Antibody variants against a MoaF-like protein from Leisingera

The surface covered by this antibody is a set of beta strands and the loops that border them, on a MoaF-like domain-containing protein from Leisingera. The strands present aromatic and aliphatic side chains mixed with charged ones, while the loops carry small residues and several aspartates.

Target sequence: MFKPALLSAALLAAAVAVPDPANAADQDTSWSAELSAINDVTGKSFEYAVSGYRIRMDFIAPDRIRWTRVEAPDGTAGTSGEEEIVHTDLRPGVFVVAFTEADGNVVDVFDIQRNRLFVNYITNDGTRFHSETVIEDVSQ

Starting antibody Fv: VH: QVQLVQSGAEVKKPGSSVKVSCKASGGTVSDHIDHWVRQAPGQGLEWIGKIELVLDDRNYNQKFKGRATITADKSTSTAYMELSSLRSEDTAVYYCARMWISRLDSLFYWGQGTLVTVSS VL: QIQLTQSPSSLSASVGDRVTITCSASSSVMALYWYQQKPGKAPKAWIYYAIRQIKGVPSRFSGSGSGTDYTLTISSLQPEDFATYYCQQYDDDLWTFGGGTKVEIK

Here is the predicted structure of the unmutated complex.
């Protein structure tokens, strides 16, 4: 996990005047904002296969997704829902999407540089489901 | 957890209508489908129809099309099933059932049932 | 419209017996649910997705099948398994139920 706070103002001295402590704090804020901008997938859509379903996930706002069961073995294809999410940035192109489902909590790790999704679903009774899958960018 | 509580038993005359309510409490807000099923004495389960609450989309068993009307009130988390032009053959226990659908899971909750007796 | 035919309509068996209930669909379905219903009670979802047990369902219950033919198996029948079992499918926004199988314990 990479954190902007590990970079010091001294690493910038070679290109510009040495920033004072206030400028170093501004650079930490700028690094966090830069990472958030790199990982901002608002308006993008991804498809993936998990547990016999094909799922489309639309990022409709920074804190909100829509999922759709595009293919479903139980006859529920076309069903959709919206979820309020927590988005956590880890590295450029790598972030966590967390939300609550009807019977548990989701912690998905997106690695869009490698087109990978790591699905983690922990049910309320403590059963753990894990799946690794390939994502496809299906944005219009 | 989610509980579905239905309105109480009713006695109706032939030709009249009945409206059964089903109120949900607990659980998280996500997409779900409210189904209605009935069971005549000593008989099997018979699907009447459904409403998808968020999309207000409805489907009915053709047997009940024209007599059954399924509605919902989002503000009270209550679904309704109205059956008109009642006959003695409509005597049954009427169940609401919620298919609570998340991205990777589907859960089923059933109400306690409402006995509707149609007698001349 | 898909029709589901359950067989048998009723059966009697002894405690410890292996019991098999079948459900045949008039056309291929992707998944099928099983319900248990005891007298005077609402149905309970028992097997989800034709093969997944609902939480709290004893391990002696299992489902199998694909396409048009599905089975519910009780590997060692217990006195508390007295109930009626229904198969159900979800096809293009419609539910269809089988006629039910009443299981009686000798």
């Amino acid at each position: 996990m990479f954190k902007p706070a590990l970079l010091s103002a001294a690493l910038l001295a070679a290109a510009v005047a040495v920033p004072d402590p206030a400028n170093a704090a501004d650079q930490d804020t700028s690094w966090s904002a830069e990472l958030s901008a790199i990982n901002d997938v608002t308006g993008k859509s991804f498809e993936y296969a998990v547990s016999g379903y094909r799922i489309r996930m639309d990022f409709i706002a920074p804190d909100r997704i829509r999922w759709t069961r595009v293919e479903a073995p139980d006859g529920t294809a076309g069903t959709s829902g919206e979820e309020e999410i927590v988005h956590t940035d880890l590295r450029p192109g790598v972030f966590v999407v967390a939300f609550t489902e009807a019977d548990g909590n989701v912690v998905d790790v997106f690695d869009i540089q490698r087109n990978r999704l790591f699905v983690n679903y922990i049910t309320n009774d403590g059963t753990r489901f894990h799946s690794e899958t390939v994502i496809e960018d299906v944005s219009q | 957890q989610v509980q579905l509580v239905q309105s109480g038993a009713e006695v109706k005359k032939p030709g009249s209508s009945v409206k059964v309510s089903c109120k949900a409490s607990g659980g998280t807000v996500s997409d779900h489908i409210d189904h209605w099923v009935r069971q005549a004495p000593g008989q099997g389960l018979e699907w009447i129809g459904k409403i998808e609450l968020v999309l207000d989309d409805r489907n009915y068993n053709q047997k009940f099309k024209g007599r059954a009307t399924i509605t919902a009130d989002k503000s009270t988390s209550t679904a309704y099933m109205e059956l008109s032009s009642l006959r003695s053959e409509d005597t049954a226990v009427y169940y609401c059932a919620r298919m609570w659908i998340s991205r990777l899971d589907s859960l089923f909750y059933w109400g306690q049932g409402t006995l509707v007796t149609v007698s001349s | 419209q898909i029709q589901l035919t359950q067989s048998p309509s009723s059966l009697s068996a002894s405690v410890g017996d292996r019991v098999t209930i079948t459900c045949s669909a008039s056309s291929s379905v992707m998944a099928l649910y099983w319900y248990q219903q005891k007298p005077g009670k609402a149905p309970k979802a028992w097997i989800y997705y034709a093969i997944r047990q609902i939480k709290g369902v004893p391990s002696r219950f299992s489902g199998s099948g694909s396409g048009t033919d599905y089975t519910l198996t009780i590997s060692s029948l217990q006195p508390e398994d007295f109930a009626t079992y229904y198969c159900q499918q979800y096809d293009d926004d419609l539910w269809t139920f089988g006629g039910g199988t009443k299981v009686e314990i000798k």

Residues are numbered sequentially along each chain, without an antibody numbering scheme. All structures and binding outcomes here are predictions, with no affinity measurements behind them. Each step alters the working design, meaning the best variant so far, and is judged against it.

Step 1. The light-chain Arg52Met variant is expected to bind less tightly than the working design. Arg52, in CDR-L2, has no stable contact with the target, and the variant cannot be placed reliably, so the contacts do not explain the loss. Arginine stays for the next step.

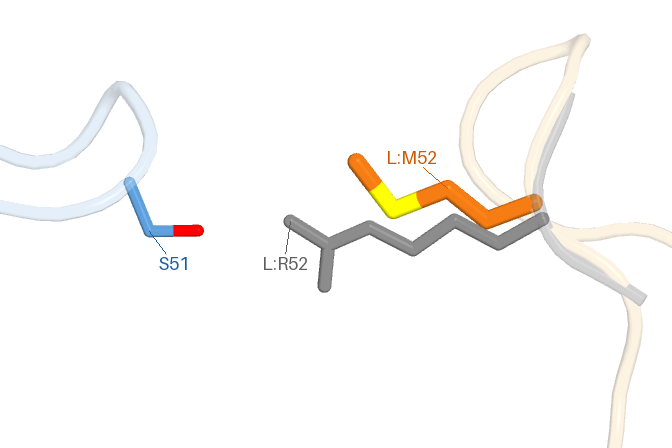
Light-chain Arg52Met is overlaid on the earlier pose, with the old side chain in gray, the new one in orange and target Ser51 in blue. In every panel, a dashed line is a polar contact in that particular model; the text goes by what most predictions agree on, which may be fewer bonds.

Step 2. If the antibody acquires heavy-chain Arg103Met, the complex is predicted to be less stable. This CDR-H3 arginine lies against target Ile55, Met57 and Trp67, hydrogen-bonds to target Tyr48, and forms salt bridges with target Glu101 and Asp108. Methionine offers a long nonpolar chain but lacks the charged tip, which probably accounts for the loss, although the variant's binding mode is uncertain. The change is dropped.

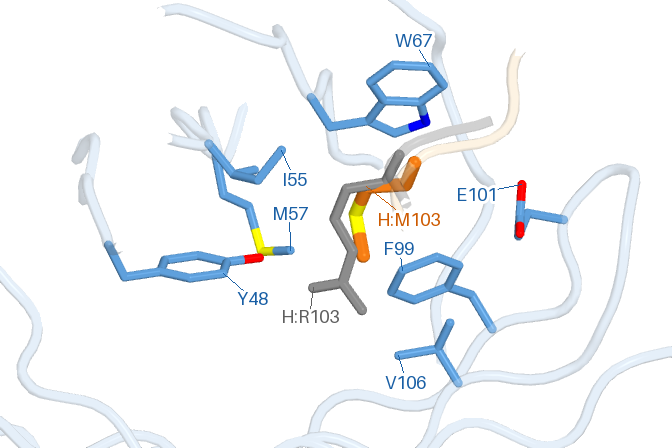
Heavy-chain Arg103Met is shown with target Tyr48, Ile55, Met57, Trp67 and Glu101.

Step 3. With the working design as the baseline, heavy-chain Ser102Trp lowers predicted affinity. Ser102, also in CDR-H3, rests against target Glu101 and hydrogen-bonds to it, while its backbone bonds to target Arg69. Tryptophan removes the hydroxyl and may be too large for the space, though no dependable structure confirms this. Serine is kept.

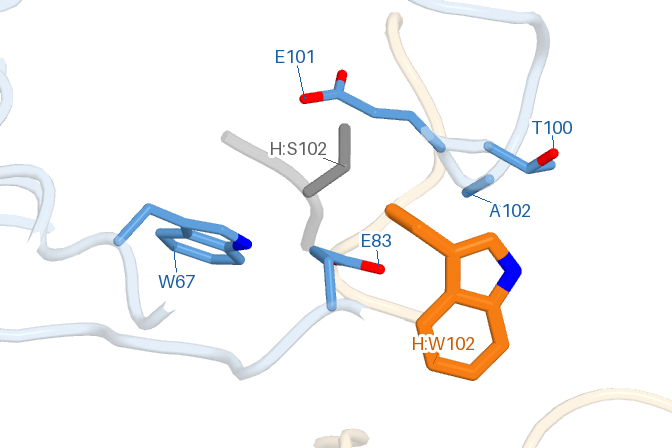
Heavy-chain Ser102Trp is overlaid on the earlier pose beside target Trp67, Glu83 and Glu101.

Step 4. Heavy-chain Arg103Leu, Leu104Ile and Ser106Tyr together count as a predicted loss for binding. In the working design, Leu104 meets target Val50 and Ile55, and Ser106 hydrogen-bonds to target Arg69. The changes remove the charge at 103, move a branch point at 104 and add a ring at 106. The resulting complex is poorly defined, the three effects cannot be separated, and none of the changes is retained.

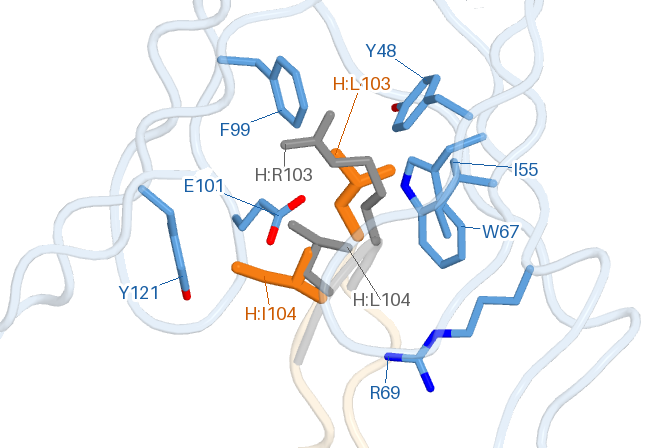
Heavy-chain Arg103Leu and Leu104Ile are overlaid on the earlier pose with target Tyr48, Ile55, Trp67 and Glu101.

Step 5. According to the prediction, heavy-chain Ser102Phe makes the antibody worse at holding the target. Phenylalanine cannot reproduce the serine's hydrogen bond to target Glu101, and its own placement is unresolved. Two aromatic replacements have now each lost alone, suggesting that the position suits a small polar side chain. Serine again stays.

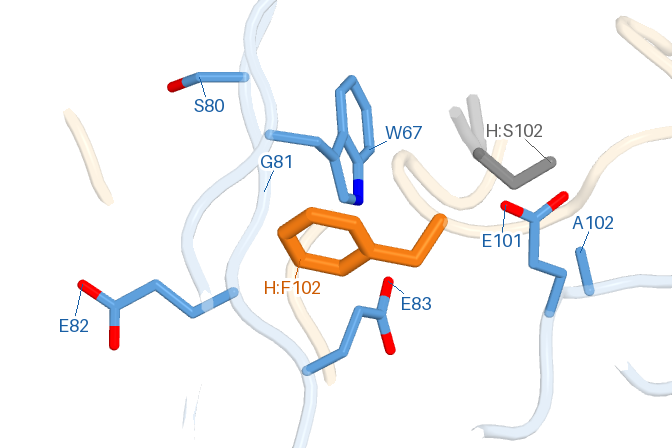
Heavy-chain Ser102Phe is overlaid on the earlier pose near target Trp67, Ser80 and Glu101.

Step 6. Modeling suggests that heavy-chain Arg103His and Asp105Val, with light-chain Tyr48Met, loosen binding. Heavy-chain Asp105 sits near the like-charged target Asp103, while light-chain Tyr48, a framework residue, only grazes target Tyr53 and Asp74. Valine should relieve the repulsion, but the shorter, mostly neutral histidine is unlikely to preserve the arginine's salt bridges. Without a trustworthy structure, that balance remains an inference. The set is discarded.

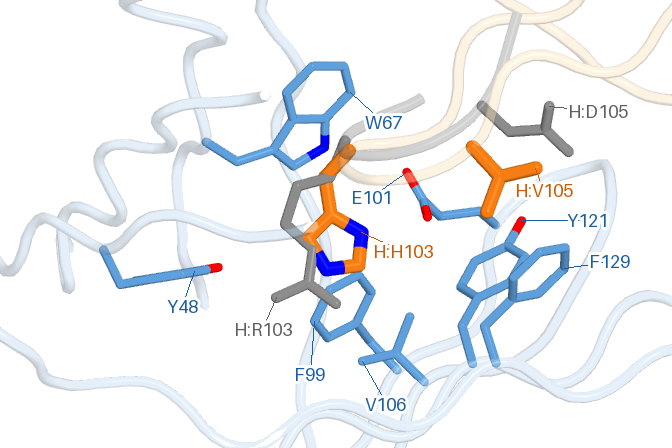
Heavy-chain Arg103His and Asp105Val are shown with target Tyr48, Trp67, Glu101 and Tyr121.

Step 7. The variant carrying heavy-chain Ser102Phe and Arg103Gly with light-chain Tyr90Phe is expected to bind less tightly. Tyr90, in CDR-L3, lies against target Gly75 and Thr76, and phenylalanine preserves its ring. The heavy-chain changes are likelier causes, since one has already lost alone and the other deletes a side chain rich in contacts. No clear binding mode emerges, and the working design stands.

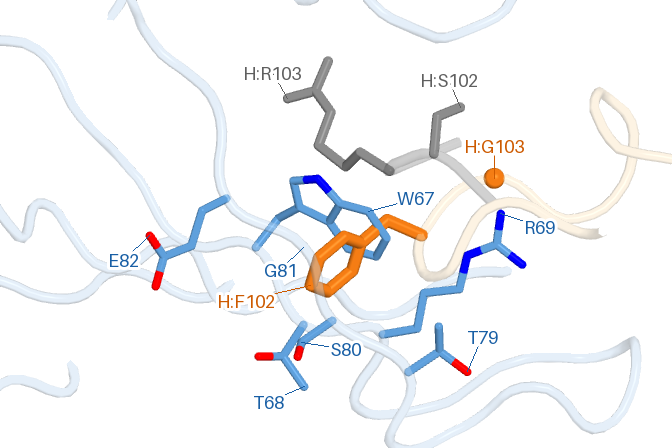
Heavy-chain Arg103Gly and Ser102Phe are overlaid on the earlier pose with target Trp67, Arg69 and Thr79.

Step 8. Given heavy-chain Arg103Gly and Leu104Pro plus light-chain Met30Ser, the complex is computed to be less stable. Met30, in CDR-L1, merely brushes target Ala72 and Pro73, whereas the two heavy-chain residues cover hydrophobic side chains on the strands. Glycine and proline would give up much of that cover and could reshape CDR-H3, but the variant's geometry is too uncertain to tell. All three changes are dropped.

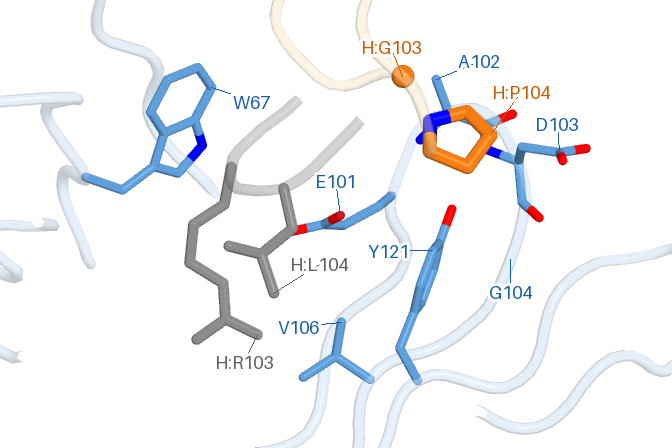
Heavy-chain Arg103Gly and Leu104Pro are overlaid on the earlier pose with target Trp67, Glu101 and Tyr121.

Step 9. Relative to the working design, heavy-chain Ile33Val, Trp100His and Leu104Pro lower predicted affinity. Ile33, in CDR-H1, makes no lasting target contact, and Trp100, in CDR-H3, leans on target Ala102. A smaller ring at 100 or a backbone-restricting proline at 104 could be responsible, though the variant has no reliable placement. Keeping heavy-chain Arg103 thus appears insufficient by itself, and the starting sequence remains the working design.

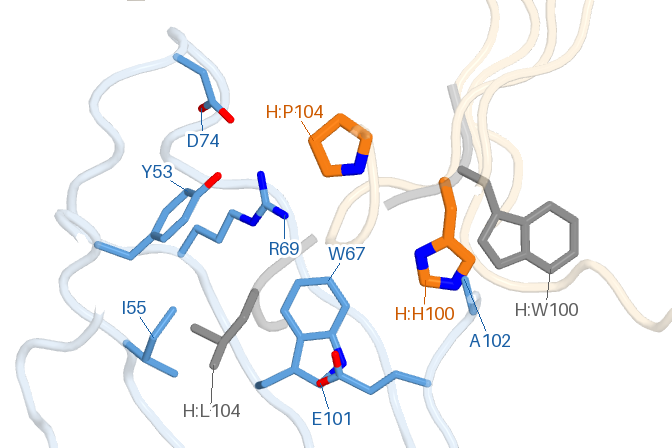
Heavy-chain Leu104Pro and Trp100His are overlaid on the earlier pose with target Tyr53, Ile55 and Ala102.

Step 10. Heavy-chain Ser30Asn and Asp105Arg with light-chain Tyr90Thr amount to a predicted win for binding. Arg105 keeps the backbone hydrogen bond to target Arg69, replaces the repulsion from target Asp103 with a salt bridge, and lies against target Tyr121. Asn30 just reaches target Glu83, where serine had no regular partner. Thr90 exchanges the tyrosine's packing for a hydrogen bond to the backbone of target Asp74. The antibody also shifts: light-chain Tyr49 gains hydrogen bonds to target Tyr53 and Asp74, heavy-chain Trp100 leaves target Ala102, and heavy-chain Arg103 loses its salt bridge to target Glu101. Charge reversal is a plausible source of the gain, but it is not tested alone. All three changes enter the working design.

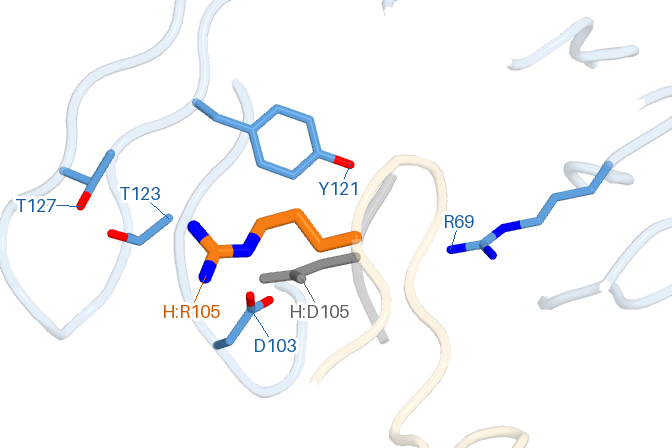
Heavy-chain Asp105Arg is shown with target Arg69, Asp103 and Tyr121.

Step 11. By prediction, heavy-chain Ile101Tyr and Arg105His with light-chain Met30Ile leave the antibody worse at holding the target. His105 still meets target Tyr121 but offers target Asp103 a hydrogen bond in place of the salt bridge. Position 101 moves from target Trp67 and Arg69 to Thr76 and Thr79, and Ile30 touches target Asp74 as well as Pro73. Heavy-chain Ser106 and light-chain Thr90 both lose hydrogen bonds to target Asp74. The weaker polar pairing may outweigh the new packing, and the changes are rejected.

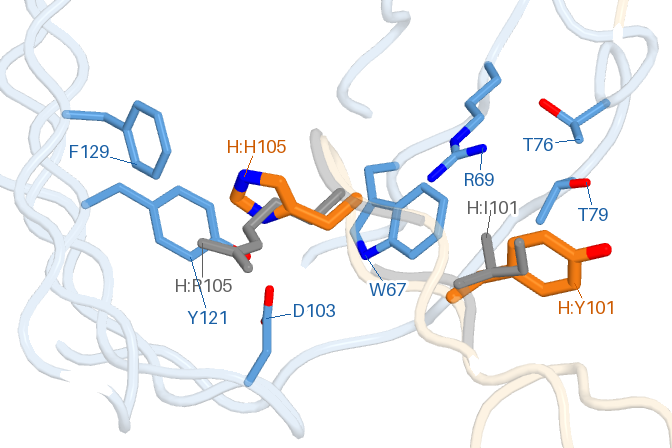
Heavy-chain Arg105His and Ile101Tyr are shown with target Arg69, Thr76, Thr79, Asp103 and Tyr121.

Step 12. The modeled complex suggests that light-chain Arg52Met, made in the current working design, tightens binding. Neither residue holds a consistent target contact, and light-chain Tyr49 loses its hydrogen bond to target Asp74, so the contacts leave the gain unexplained. The same change loses in step 1, showing that its predicted effect depends on the surrounding sequence. Met52 is carried forward.

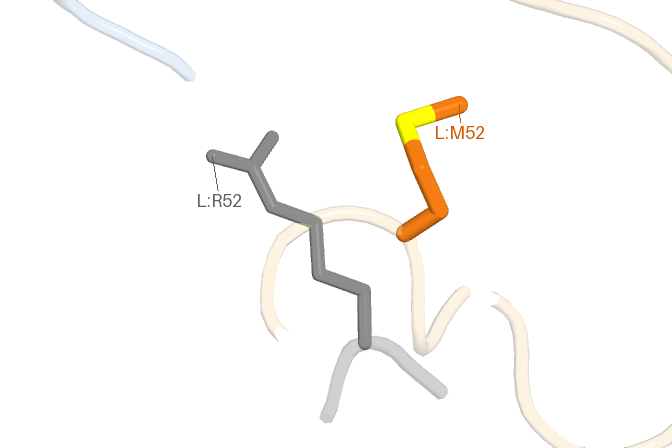
Light-chain Arg52Met is shown with the old antibody laid onto the new pose and no target residue near enough to draw.

Step 13. The variant with heavy-chain Asp31Phe and Ser106Leu and light-chain Thr90Tyr is expected to bind far more tightly. Leu106 gives up the serine's hydrogen bonds to target Arg69 and Asp74 and instead rests against Asp74. The restored Tyr90 trades a hydrogen bond for its original contact with target Gly75 and Thr76. In CDR-H1, Phe31 only skims target Ser80, whereas the aspartate touched target Thr79 and bonded to the Ser80 backbone. Elsewhere, light-chain Tyr33 gains a hydrogen bond to the backbone of target Asp74, and light-chain Ile51 and Met52 reach target Phe129 and Thr123, respectively. Heavy-chain Ile101 and light-chain Met30 lose some packing. A better fit around the target loop and along the light chain may outweigh the lost bonds, but no single change can be credited. All three are kept.

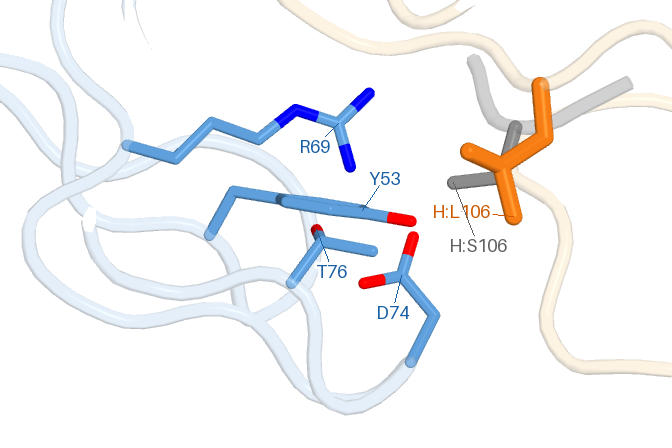
Heavy-chain Ser106Leu is shown with target Tyr53, Arg69, Asp74 and Thr76.

Step 14. If the antibody acquires heavy-chain Leu106Gln, the complex is predicted to be far less stable. Leucine sits against target Asp74, whereas glutamine makes only glancing contact with target Arg69, Asp74 and Thr76. This isolated change suggests that nonpolar packing matters more here than hydrogen-bonding capacity, despite the charged neighbors. Leucine stays.

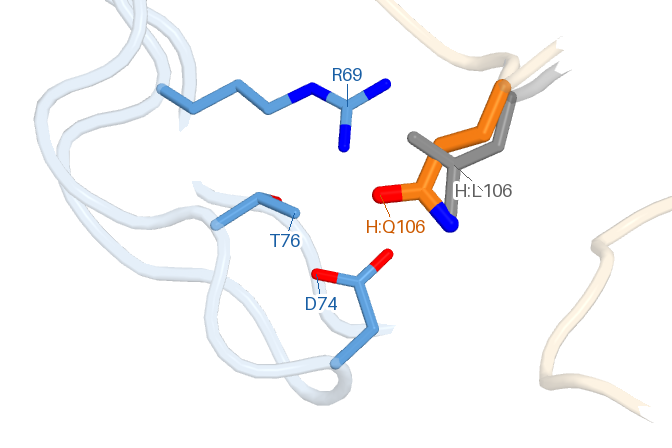
Heavy-chain Leu106Gln is shown with target Arg69, Asp74 and Thr76.

The best design overall comes from step 13. It has a confidently modeled interface and is predicted to bind far better than the start, from which it differs by heavy-chain Ser30Asn, Asp31Phe, Asp105Arg and Ser106Leu and light-chain Arg52Met.

Final sequence: VH: QVQLVQSGAEVKKPGSSVKVSCKASGGTVNFHIDHWVRQAPGQGLEWIGKIELVLDDRNYNQKFKGRATITADKSTSTAYMELSSLRSEDTAVYYCARMWISRLRLLFYWGQGTLVTVSS VL: QIQLTQSPSSLSASVGDRVTITCSASSSVMALYWYQQKPGKAPKAWIYYAIMQIKGVPSRFSGSGSGTDYTLTISSLQPEDFATYYCQQYDDDLWTFGGGTKVEIK

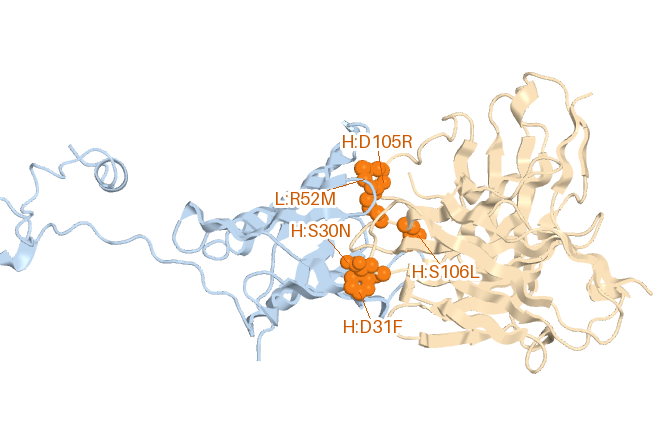
The final complex is shown with the target in pale blue, the antibody in pale orange and the side chains that differ from the start as orange spheres.

For this target, the predictions favor an interface carried by heavy-chain positions 102 to 106. Position 102 suits a small hydrogen-bonding residue beside target Glu101. Arginine at 103 spans the hydrophobic patch of target Ile55, Met57 and Trp67 and pairs with target Asp108, while leucine at 104 covers target Val50, Tyr53 and Ile55. Arginine at 105 complements target Asp103, and leucine at 106 fits against target Asp74. Backbone hydrogen bonds tie this loop to target Arg69. The preferences at 104 and 105 are less certain because they rest on combined changes.

In the favored design, the light chain adds tyrosines at 33, 49 and 90 around the target loop from Pro73 to Thr76, and nonpolar residues at 51 and 52 near target Phe129, although methionine at 52 is disfavored in the starting sequence. On the heavy chain, the predictions argue against aromatic bulk at 102, loss of arginine at 103 and glutamine at 106, and more tentatively against proline at 104 or an acidic side chain at 105.